The target is cytidine deaminase from a Parcubacteria group bacterium, an enzyme that converts cytidine to uridine.

Target sequence: MLPDSYAVILAARAMEATKKAYAPYSNFPVGAAVAHTSKIAIGCNVENQSFGLTMCAERVAIYSAITTGWLNKTTKITALAVYAVNQDYVKPCGACLQVISEFADENTVILLMDRSNGPIKQLKFADLLPQAFSLE

The binder is an antibody Fv, numbered sequentially along each chain.

Starting design: VH: QVQLVQSGAEVKKPGSSVKVSCKASGGIFSEMILSWVRQAPGQGLEWMGRIILFYDATNYAQKFQGRVTITADKSTSTAYMELSSLRSEDTAVYYCARDATRKPELRGVLDYWGQGTLVTVSS VL: DIQMTQSPSSVSASVGDRVTITCRASQGISKWLAWYQQTPGKAPKLLIYAASKLQSGVPSRFSGSGSGTDFTLTISSLQPEDFATYYCQQSPSVPLTFGPGTKVDIK

Backbone model:
């Protein structure tokens, strides 16, 4: 698992990113922070009138990391933090888990936060998407 | 046009649980936001919570936090509301309803409703 | 949480009457207010959203107005099918909350 100081930095970045969310259709603001070692990118959800065109915070963060040049198939995600305002320990949706999986390995950690600054929950990515990889 | 069809009436004993289903048709289920609203006999409407299917996320009213669980099965286009530790005051008609999210002006507005499911809690 | 109140709690009226129902939010909600009609034994039906916009298929005798905290629903000429209970609802803030309802009864 990750050191507490590292997890706290990513959690703070994800929580701050919620302030920029564009969620007028659901009123469900979400922020995410993705990291490889010391490189961090953030994202927030961006909703669309055609709700299927909505982009989750996790995917915005990943796309930003790729565009800024430090994330690729050989650099793996160290950690991804996600937070939904006034919610506790919300996990990435299935579509976001599939996108994360393109850049994840067995060491990738997902960080979940509660609304009250309780303990940061650390989950191995493999535990969140075991069925997709099992090809069992 | 969207249709929401709910499971039939149920009679339950205090302390048990009930799970009401809501099958959606006429839309893209994975893009829906579905709310659950109840109405005790002779009383007003009370929002219980919702599921935002695109995010696989739920919001619950504080009154029901810890007792209500809202889930969905995307393969059958069906949402579920489970209420545990039932009491006599949980006797009500339970509705599922679609949140109309296509415009900011419609957010949180419930434009399609299921027919309702009567849950009676009695000893 | 945003509390919603309605006035009156009930009204007795005759066919052809003008009926006005008021709704008040405990804090400002801009124009984000919906009205529902419920006849006995049926699910609620959306009438008005965004304080003043008629849902498709709703007769023009229904109208809504207001913003901020104070809102009204008006039925300009009451018809037999309009004897029902009317609920207001604030729409964007979770938890969604309804007014206690206004029953419109035949005189």
């Amino acid at each position: 698992m990750l050191p507490d100081s590292y997890a706290v930095i990513l959690a703070a970045r994800a929580m701050e990113a919620t302030k920029k969310a564009y969620a007028p259709y659901s009123n469900f603001p979400v922020g995410a922070a993705v990291a490889h070692t010391s490189k961090i990118a953030i994202g927030c959800n961006v909703e669309n009138q055609s709700f299927g065109l909505t982009m989750c915070a996790e995917r915005v963060a990943i796309y930003s990391a790729i565009t800024t040049g430090w994330l690729n198939k050989t650099t793996k995600i160290t950690a991804l933090a996600v937070y939904a305002v006034n919610q506790d320990y919300v996990k990435p949706c299935g579509a976001c888990l599939q996108v994360i999986s393109e850049f994840a390995d067995e060491n990738t950690v997902i960080l979940l936060m509660d609304r009250s600054n309780g303990p940061i929950k650390q989950l191995k990515f493999a535990d969140l998407l075991p069925q997709a990889f099992s090809l069992e | 046009q969207v249709q929401l069809v709910q499971s039939g009436a149920e009679v339950k004993k205090p302390g048990s649980s009930v799970k009401v289903s809501c099958k959606a048709s006429g839309g893209i289920f994975s893009e829906m936001i579905l709310s659950w609203v109840r109405q005790a006999p002779g009383q007003g409407l009370e929002w219980m919570g919702r599921i935002i299917l695109f995010y696989d996320a739920t919001n619950y009213a504080q009154k029901f936090q810890g007792r209500v669980t809202i889930t969905a099965d995307k393969s059958t286009s069906t949402a579920y509301m489970e209420l545990s530790s039932l009491r006599s005051e949980d006797t009500a008609v339970y509705y599922c309803a679609r949140d109309a999210t296509r415009k900011p002006e419609l957010r949180g507005v419930l434009d399609y409703w299921g027919q309702g499911t009567l849950v009676t809690v009695s000893s | 949480d945003i509390q919603m109140t309605q006035s009156p709690s009930s009204v007795s009226a005759s066919v052809g009457d003008r009926v006005t129902i008021t709704c008040r939010a405990s804090q400002g909600i801009s124009k984000w207010l919906a009205w529902y009609q419920q006849t006995p034994g049926k699910a609620p039906k959306l009438l008005i959203y965004a304080a003043s916009k008629l849902q498709s298929g709703v007769p023009s005798r229904f109208s809504g107005s207001g913003s901020g905290t104070d809102f009204t629903l008006t039925i300009s000429s009451l018809q037999p099918e309009d004897f029902a209970t009317y609920y207001c609802q604030q729409s964007p803030s979770v938890p969604l909350t309804f007014g206690p309802g206004t029953k419109v009864d035949i005189k």

The site is made mostly of loops. It includes target Pro24 to Phe28, a stretch from Asn45 to Arg59, and Gln87, Cys93 and Gly94. Every complex here is modeled and every outcome predicted, with nothing measured. Each design is compared with the baseline, the best design up to that point.

## Heavy-chain 52 and 55

What happens to binding with heavy-chain Ile52Tyr and Tyr55Leu in CDR-H2? It probably deteriorates sharply. In the baseline, Ile52 rests against target Phe28 and Phe51, while Tyr55 hydrogen-bonds to target Asn45 and Glu47. Leucine cannot make those bonds, and tyrosine may crowd position 52. The variant has no reliable modeled pose, and the swaps cannot be judged separately.

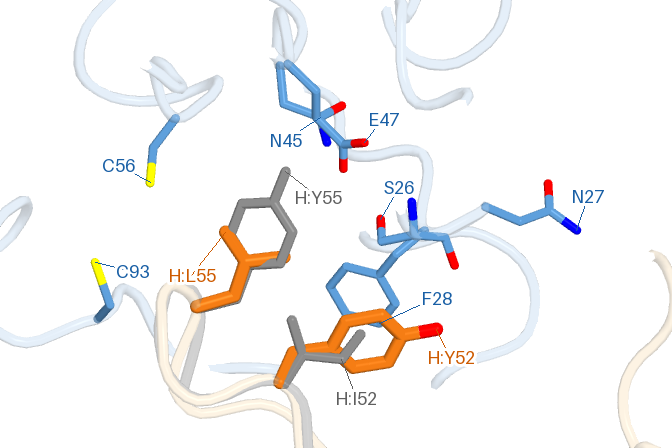
Heavy-chain Ile52Tyr and Tyr55Leu, overlaid on the earlier pose near target Phe28, Asn45 and Glu47, with old side chains gray, new ones orange and target residues blue. In every panel, a dashed line is a polar contact in that particular model; the text counts only contacts that most of the models share.

## Heavy-chain 54 and 56

Will the target be held less tightly after heavy-chain Phe54Met and Asp56Ile? Yes, the prediction is weaker binding. Methionine keeps the ring's contacts with target Phe51, Gly52 and Thr54 but loses Cys56. Isoleucine still touches target Cys93 but gives up aspartate's hydrogen bond to the Gly94 backbone. Either loss could matter, despite a new bond from the heavy-chain Arg102 backbone to target Gln49.

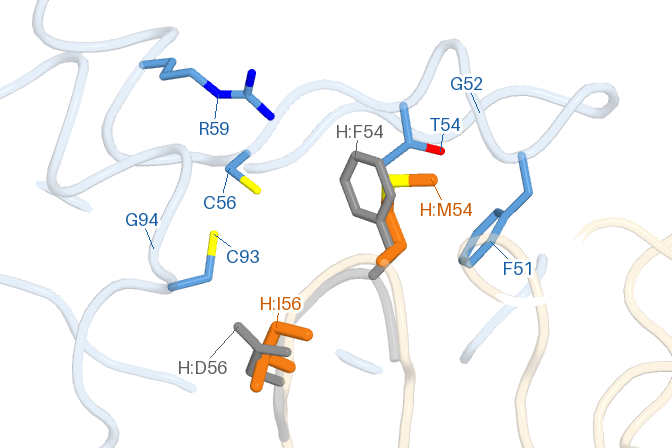
Heavy-chain Phe54Met and Asp56Ile beside target Phe51, Cys56, Cys93 and Gly94.

## Heavy-chain 104

Is the heavy-chain Pro104Ala variant a worse binder than the baseline? No, it is predicted to be equivalent. This CDR-H3 proline lies against target Pro24 and Tyr25, which the smaller alanine only grazes. That packing seems to contribute little, though heavy-chain Tyr55 also gains contact with target Asn45. Proline stays.

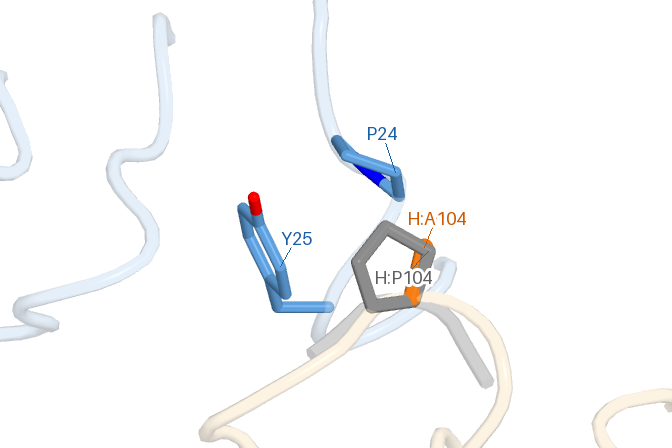
Heavy-chain Pro104Ala beside target Pro24 and Tyr25.

## Heavy-chain 31

Does heavy-chain Glu31Lys improve binding? No, it is predicted to make binding far worse. In CDR-H1, glutamate leans on target Phe51 and Gly52 and hydrogen-bonds to the Gly52 backbone. Lysine reverses the charge and cannot accept a hydrogen bond, which may explain why no dependable pose emerges.

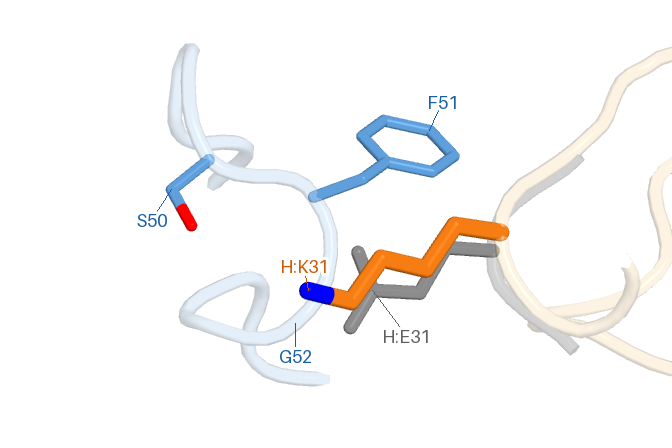
Heavy-chain Glu31Lys near target Ser50, Phe51 and Gly52.

## Heavy-chain 54 and 56 again

Would a design with heavy-chain Phe54Tyr and Asp56Tyr outcompete the baseline? Plausibly not, as they look evenly matched. Tyr54 loses contact with target Cys56 but adds hydrogen bonds to Arg59 and the Thr54 backbone. Tyr56 lets go of target Cys93 and Gly94. Gains and losses may cancel, and neither swap is kept.

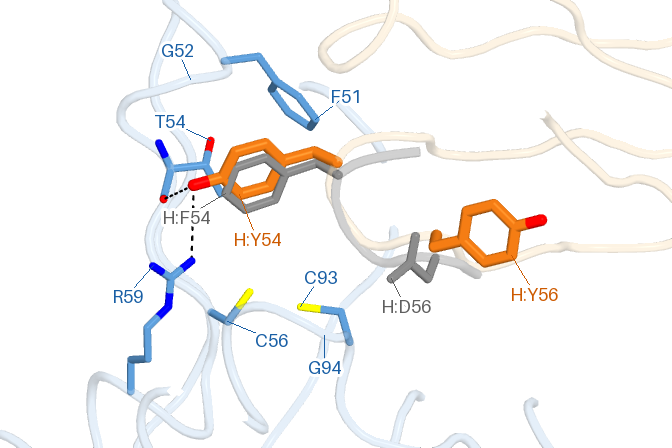
Heavy-chain Phe54Tyr and Asp56Tyr near target Thr54, Arg59, Cys93 and Gly94.

## Heavy-chain 55

What does heavy-chain Tyr55Met do to binding? It probably weakens it greatly. Tyrosine fits its ring against target Phe28, Thr54 and Cys56 while bonding to Asn45 and Glu47. Methionine offers neither ring nor hydroxyl, and the model settles on no trustworthy pose. Hydrophobic bulk alone seems insufficient here.

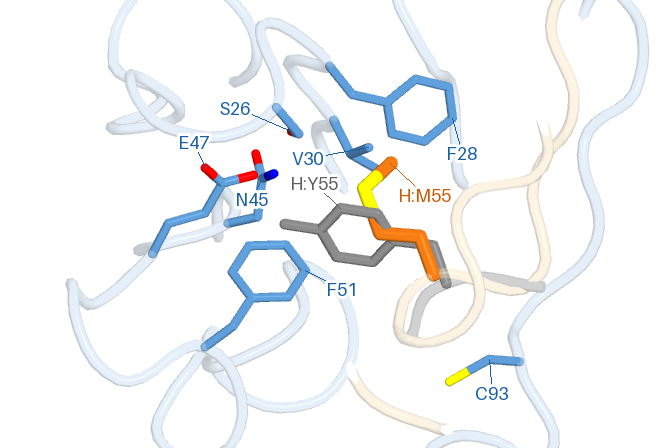
Heavy-chain Tyr55Met, overlaid on the earlier pose near target Phe28, Asn45 and Glu47.

## Heavy-chain 99

Will the target be bound less tightly after heavy-chain Asp99Gln? No, it is expected to be bound more tightly. This CDR-H3 aspartate has no lasting contact with the target, whereas glutamine hydrogen-bonds to the target Tyr25 backbone. Its longer reach and its amide, which can donate a hydrogen bond, plausibly explain the gain. This design becomes the baseline.

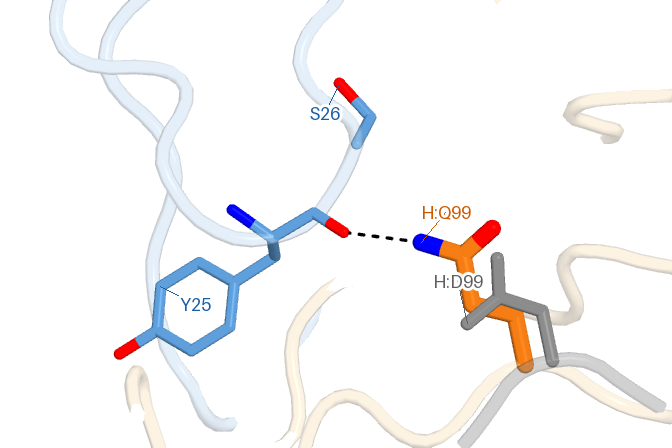
Heavy-chain Asp99Gln beside target Tyr25 and Ser26.

## Heavy-chain 101

Is the heavy-chain Thr101Met variant worse than this baseline? No, the two are computed to bind about equally. Threonine already sits against target Tyr25 and Phe51, and the longer methionine meets the same rings without finding another partner. Threonine stays.

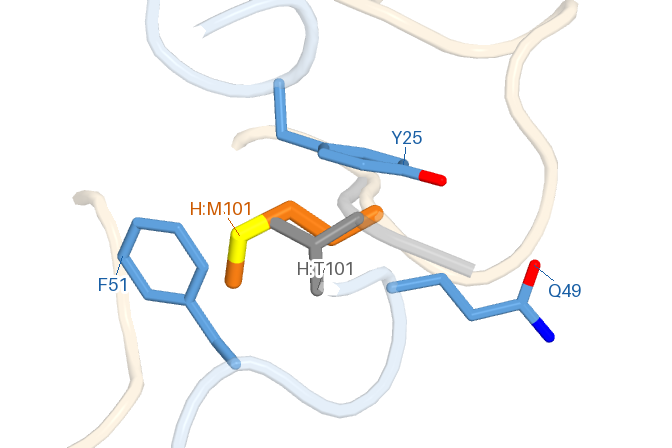
Heavy-chain Thr101Met near target Tyr25, Gln49 and Phe51.

## Light-chain 92 and 95

Do light-chain Pro92Tyr and Pro95Glu, in CDR-L3, improve binding? Yes, according to the prediction. Position 92 bonds to target Asn27 through its backbone both before and after, and position 95 holds no steady target contact either way. Light-chain Val94 now touches target Asn27, while heavy-chain Arg107 leaves target Pro24. Removing the prolines may let the loop settle differently, but neither swap can be credited alone. Both enter the baseline.

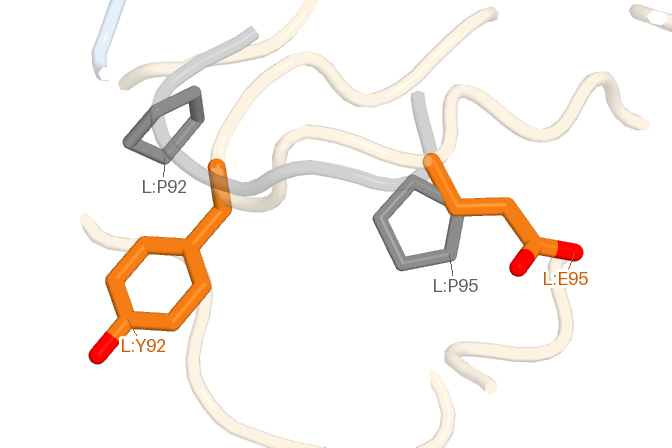
Light-chain Pro92Tyr and Pro95Glu, with no target residue close enough to draw.

## Heavy-chain 101 and light-chain 32

Would heavy-chain Thr101Met together with light-chain Trp32Tyr outcompete the baseline? Yes, plausibly it would. Met101 keeps threonine's partners, target Tyr25 and Phe51, and neither ring at position 32 in CDR-L1 steadily engages the target. The new contacts lie elsewhere: heavy-chain Tyr55 reaches target Phe51, and heavy-chain Arg107 gains packing against target Tyr25 and Asn27.

The effect therefore looks indirect. Thr101Met alone was neutral on an earlier baseline, but Trp32Tyr is untested alone, so the cause remains open. Both swaps carry forward.

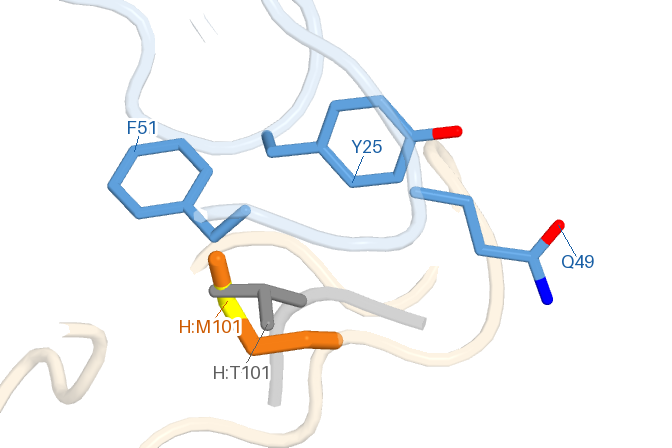
Heavy-chain Thr101Met in this design, near target Tyr25, Gln49 and Phe51.

## Heavy-chain 55 again

What happens with heavy-chain Tyr55Phe? Binding probably deteriorates severely. The ring still meets target Phe28, Thr54 and Cys56, but the hydrogen bonds to Asn45 and Glu47 vanish, along with packing against Glu47 and Phe51. Heavy-chain Phe54 also slips off target Cys56. Only a hydroxyl has been removed, which suggests that it anchors this loop and fits the earlier losses with leucine and methionine.

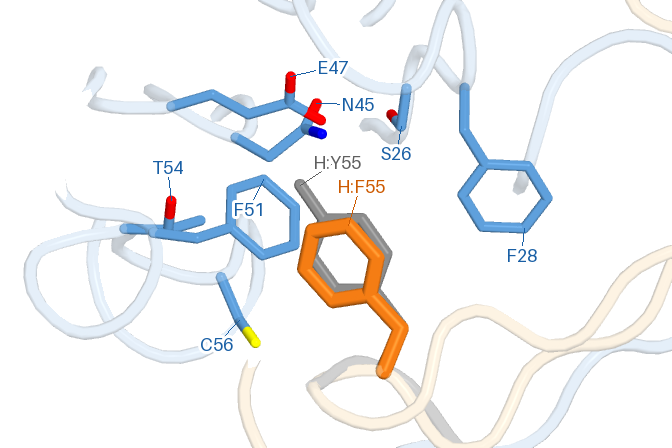
Heavy-chain Tyr55Phe among target Phe28, Asn45, Glu47 and Cys56.

## Heavy-chain 58

Will binding loosen after heavy-chain Thr58Ala? No, it is expected to stay about as tight. Both threonine and alanine merely brush target Gln87, so this CDR-H2 side chain apparently has little to lose. The baseline keeps threonine.

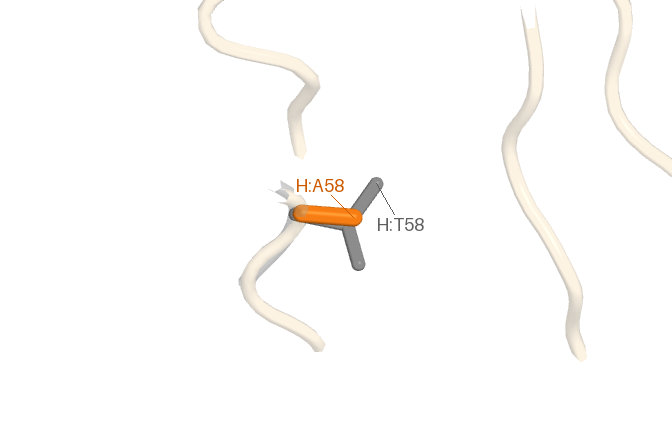
Heavy-chain Thr58Ala, with no target residue close enough to draw.

## Heavy-chain 31 again

Is heavy-chain Glu31Lys worse than the present baseline? Yes, it is predicted to be worse, though the drop is smaller than before. This time there is a pose to inspect. Lysine still touches target Gly52 but loses the backbone hydrogen bond and the Phe51 contact, supporting the idea that this spot suits an acceptor.

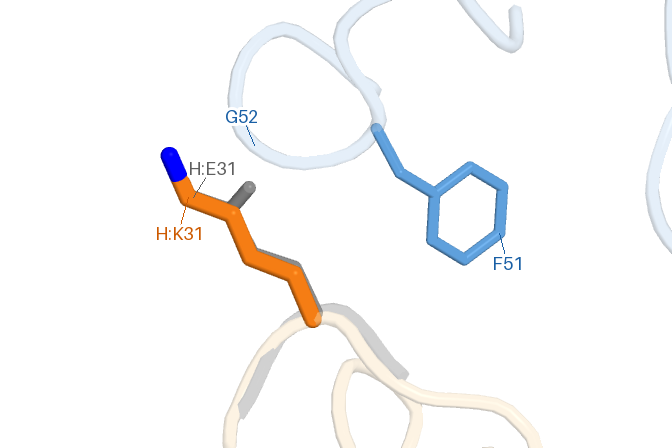
Heavy-chain Glu31Lys beside target Phe51 and Gly52.

## Heavy-chain 50 and 52

Do heavy-chain Arg50Tyr and Ile52Leu improve binding? No, predicted binding is far worse. Arginine's hydrogen bond to the target Ser26 backbone disappears, and tyrosine only skims target Phe28. Leucine, branched differently from isoleucine, keeps Phe28 but loses Phe51. Heavy-chain Ile33, Phe54 and Tyr55 also lose contact with target Phe51, Gly52 and Glu47, respectively. The disturbance spreads, and either swap could be responsible.

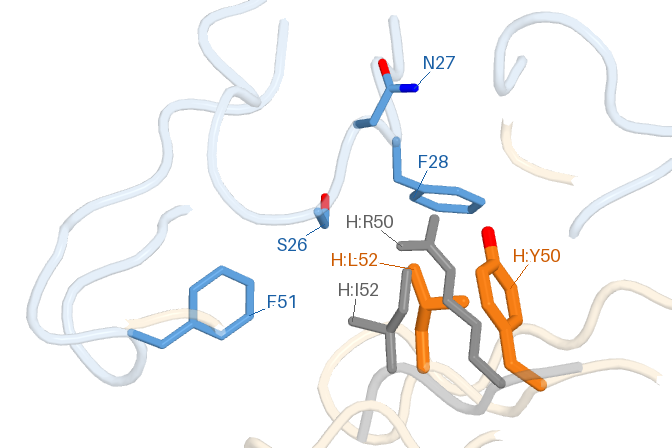
Heavy-chain Arg50Tyr and Ile52Leu near target Ser26, Phe28 and Phe51.

## Heavy-chain 99 again

Would heavy-chain Gln99Glu outcompete the baseline? No, it would plausibly lose by a wide margin. The hydrogen bond to the target Tyr25 backbone is gone. Heavy-chain Arg50 also releases target Ser26, and heavy-chain Ile33 and Ile52 leave target Phe51. Glutamate matches glutamine's length but, like aspartate, carries a negative charge and lacks a donor. Reach alone therefore seems insufficient.

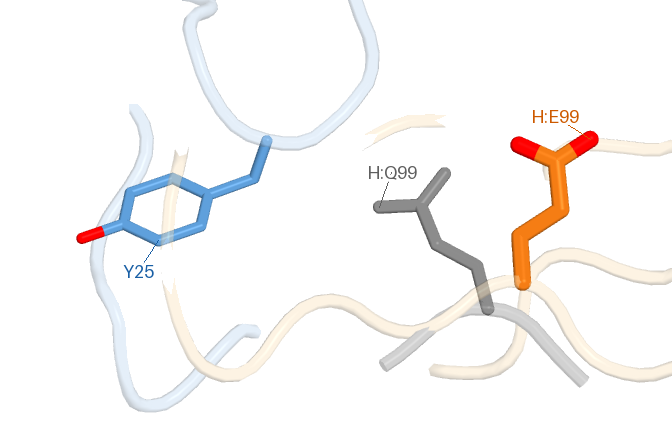
Heavy-chain Gln99Glu beside target Tyr25.

## What the target wants

The best design carries heavy-chain Asp99Gln and Thr101Met with light-chain Trp32Tyr, Pro92Tyr and Pro95Glu. It is predicted to bind far better than the starting design, with a confidently modeled interface.

Final design: VH: QVQLVQSGAEVKKPGSSVKVSCKASGGIFSEMILSWVRQAPGQGLEWMGRIILFYDATNYAQKFQGRVTITADKSTSTAYMELSSLRSEDTAVYYCARQAMRKPELRGVLDYWGQGTLVTVSS VL: DIQMTQSPSSVSASVGDRVTITCRASQGISKYLAWYQQTPGKAPKLLIYAASKLQSGVPSRFSGSGSGTDFTLTISSLQPEDFATYYCQQSYSVELTFGPGTKVDIK

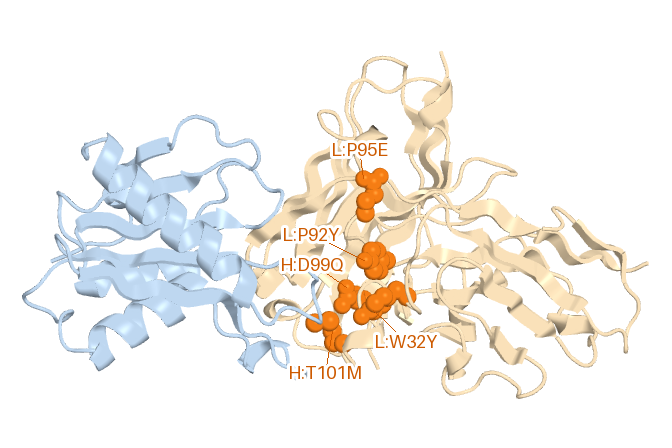
The final complex, with the target pale blue, the binder pale orange and the changed side chains as orange spheres.

The predictions favor precise hydrogen bonding set within packing around target Tyr25, Phe28 and Phe51. The clearest heavy-chain preferences are tyrosine at 55, with its hydroxyl for target Asn45 and Glu47, a neutral amide at 99 for the target Tyr25 backbone, and glutamate at 31 for the target Gly52 backbone.

Evidence from paired swaps is less direct. It supports keeping heavy-chain Arg50, Ile52, an aromatic ring at 54 and Asp56, along with the light-chain changes and heavy-chain Met101. Heavy-chain 58 and 104 tolerate alanine. In the heavy chain, the models argue against losing the hydroxyl at 55, placing an acid at 99 or putting lysine at 31.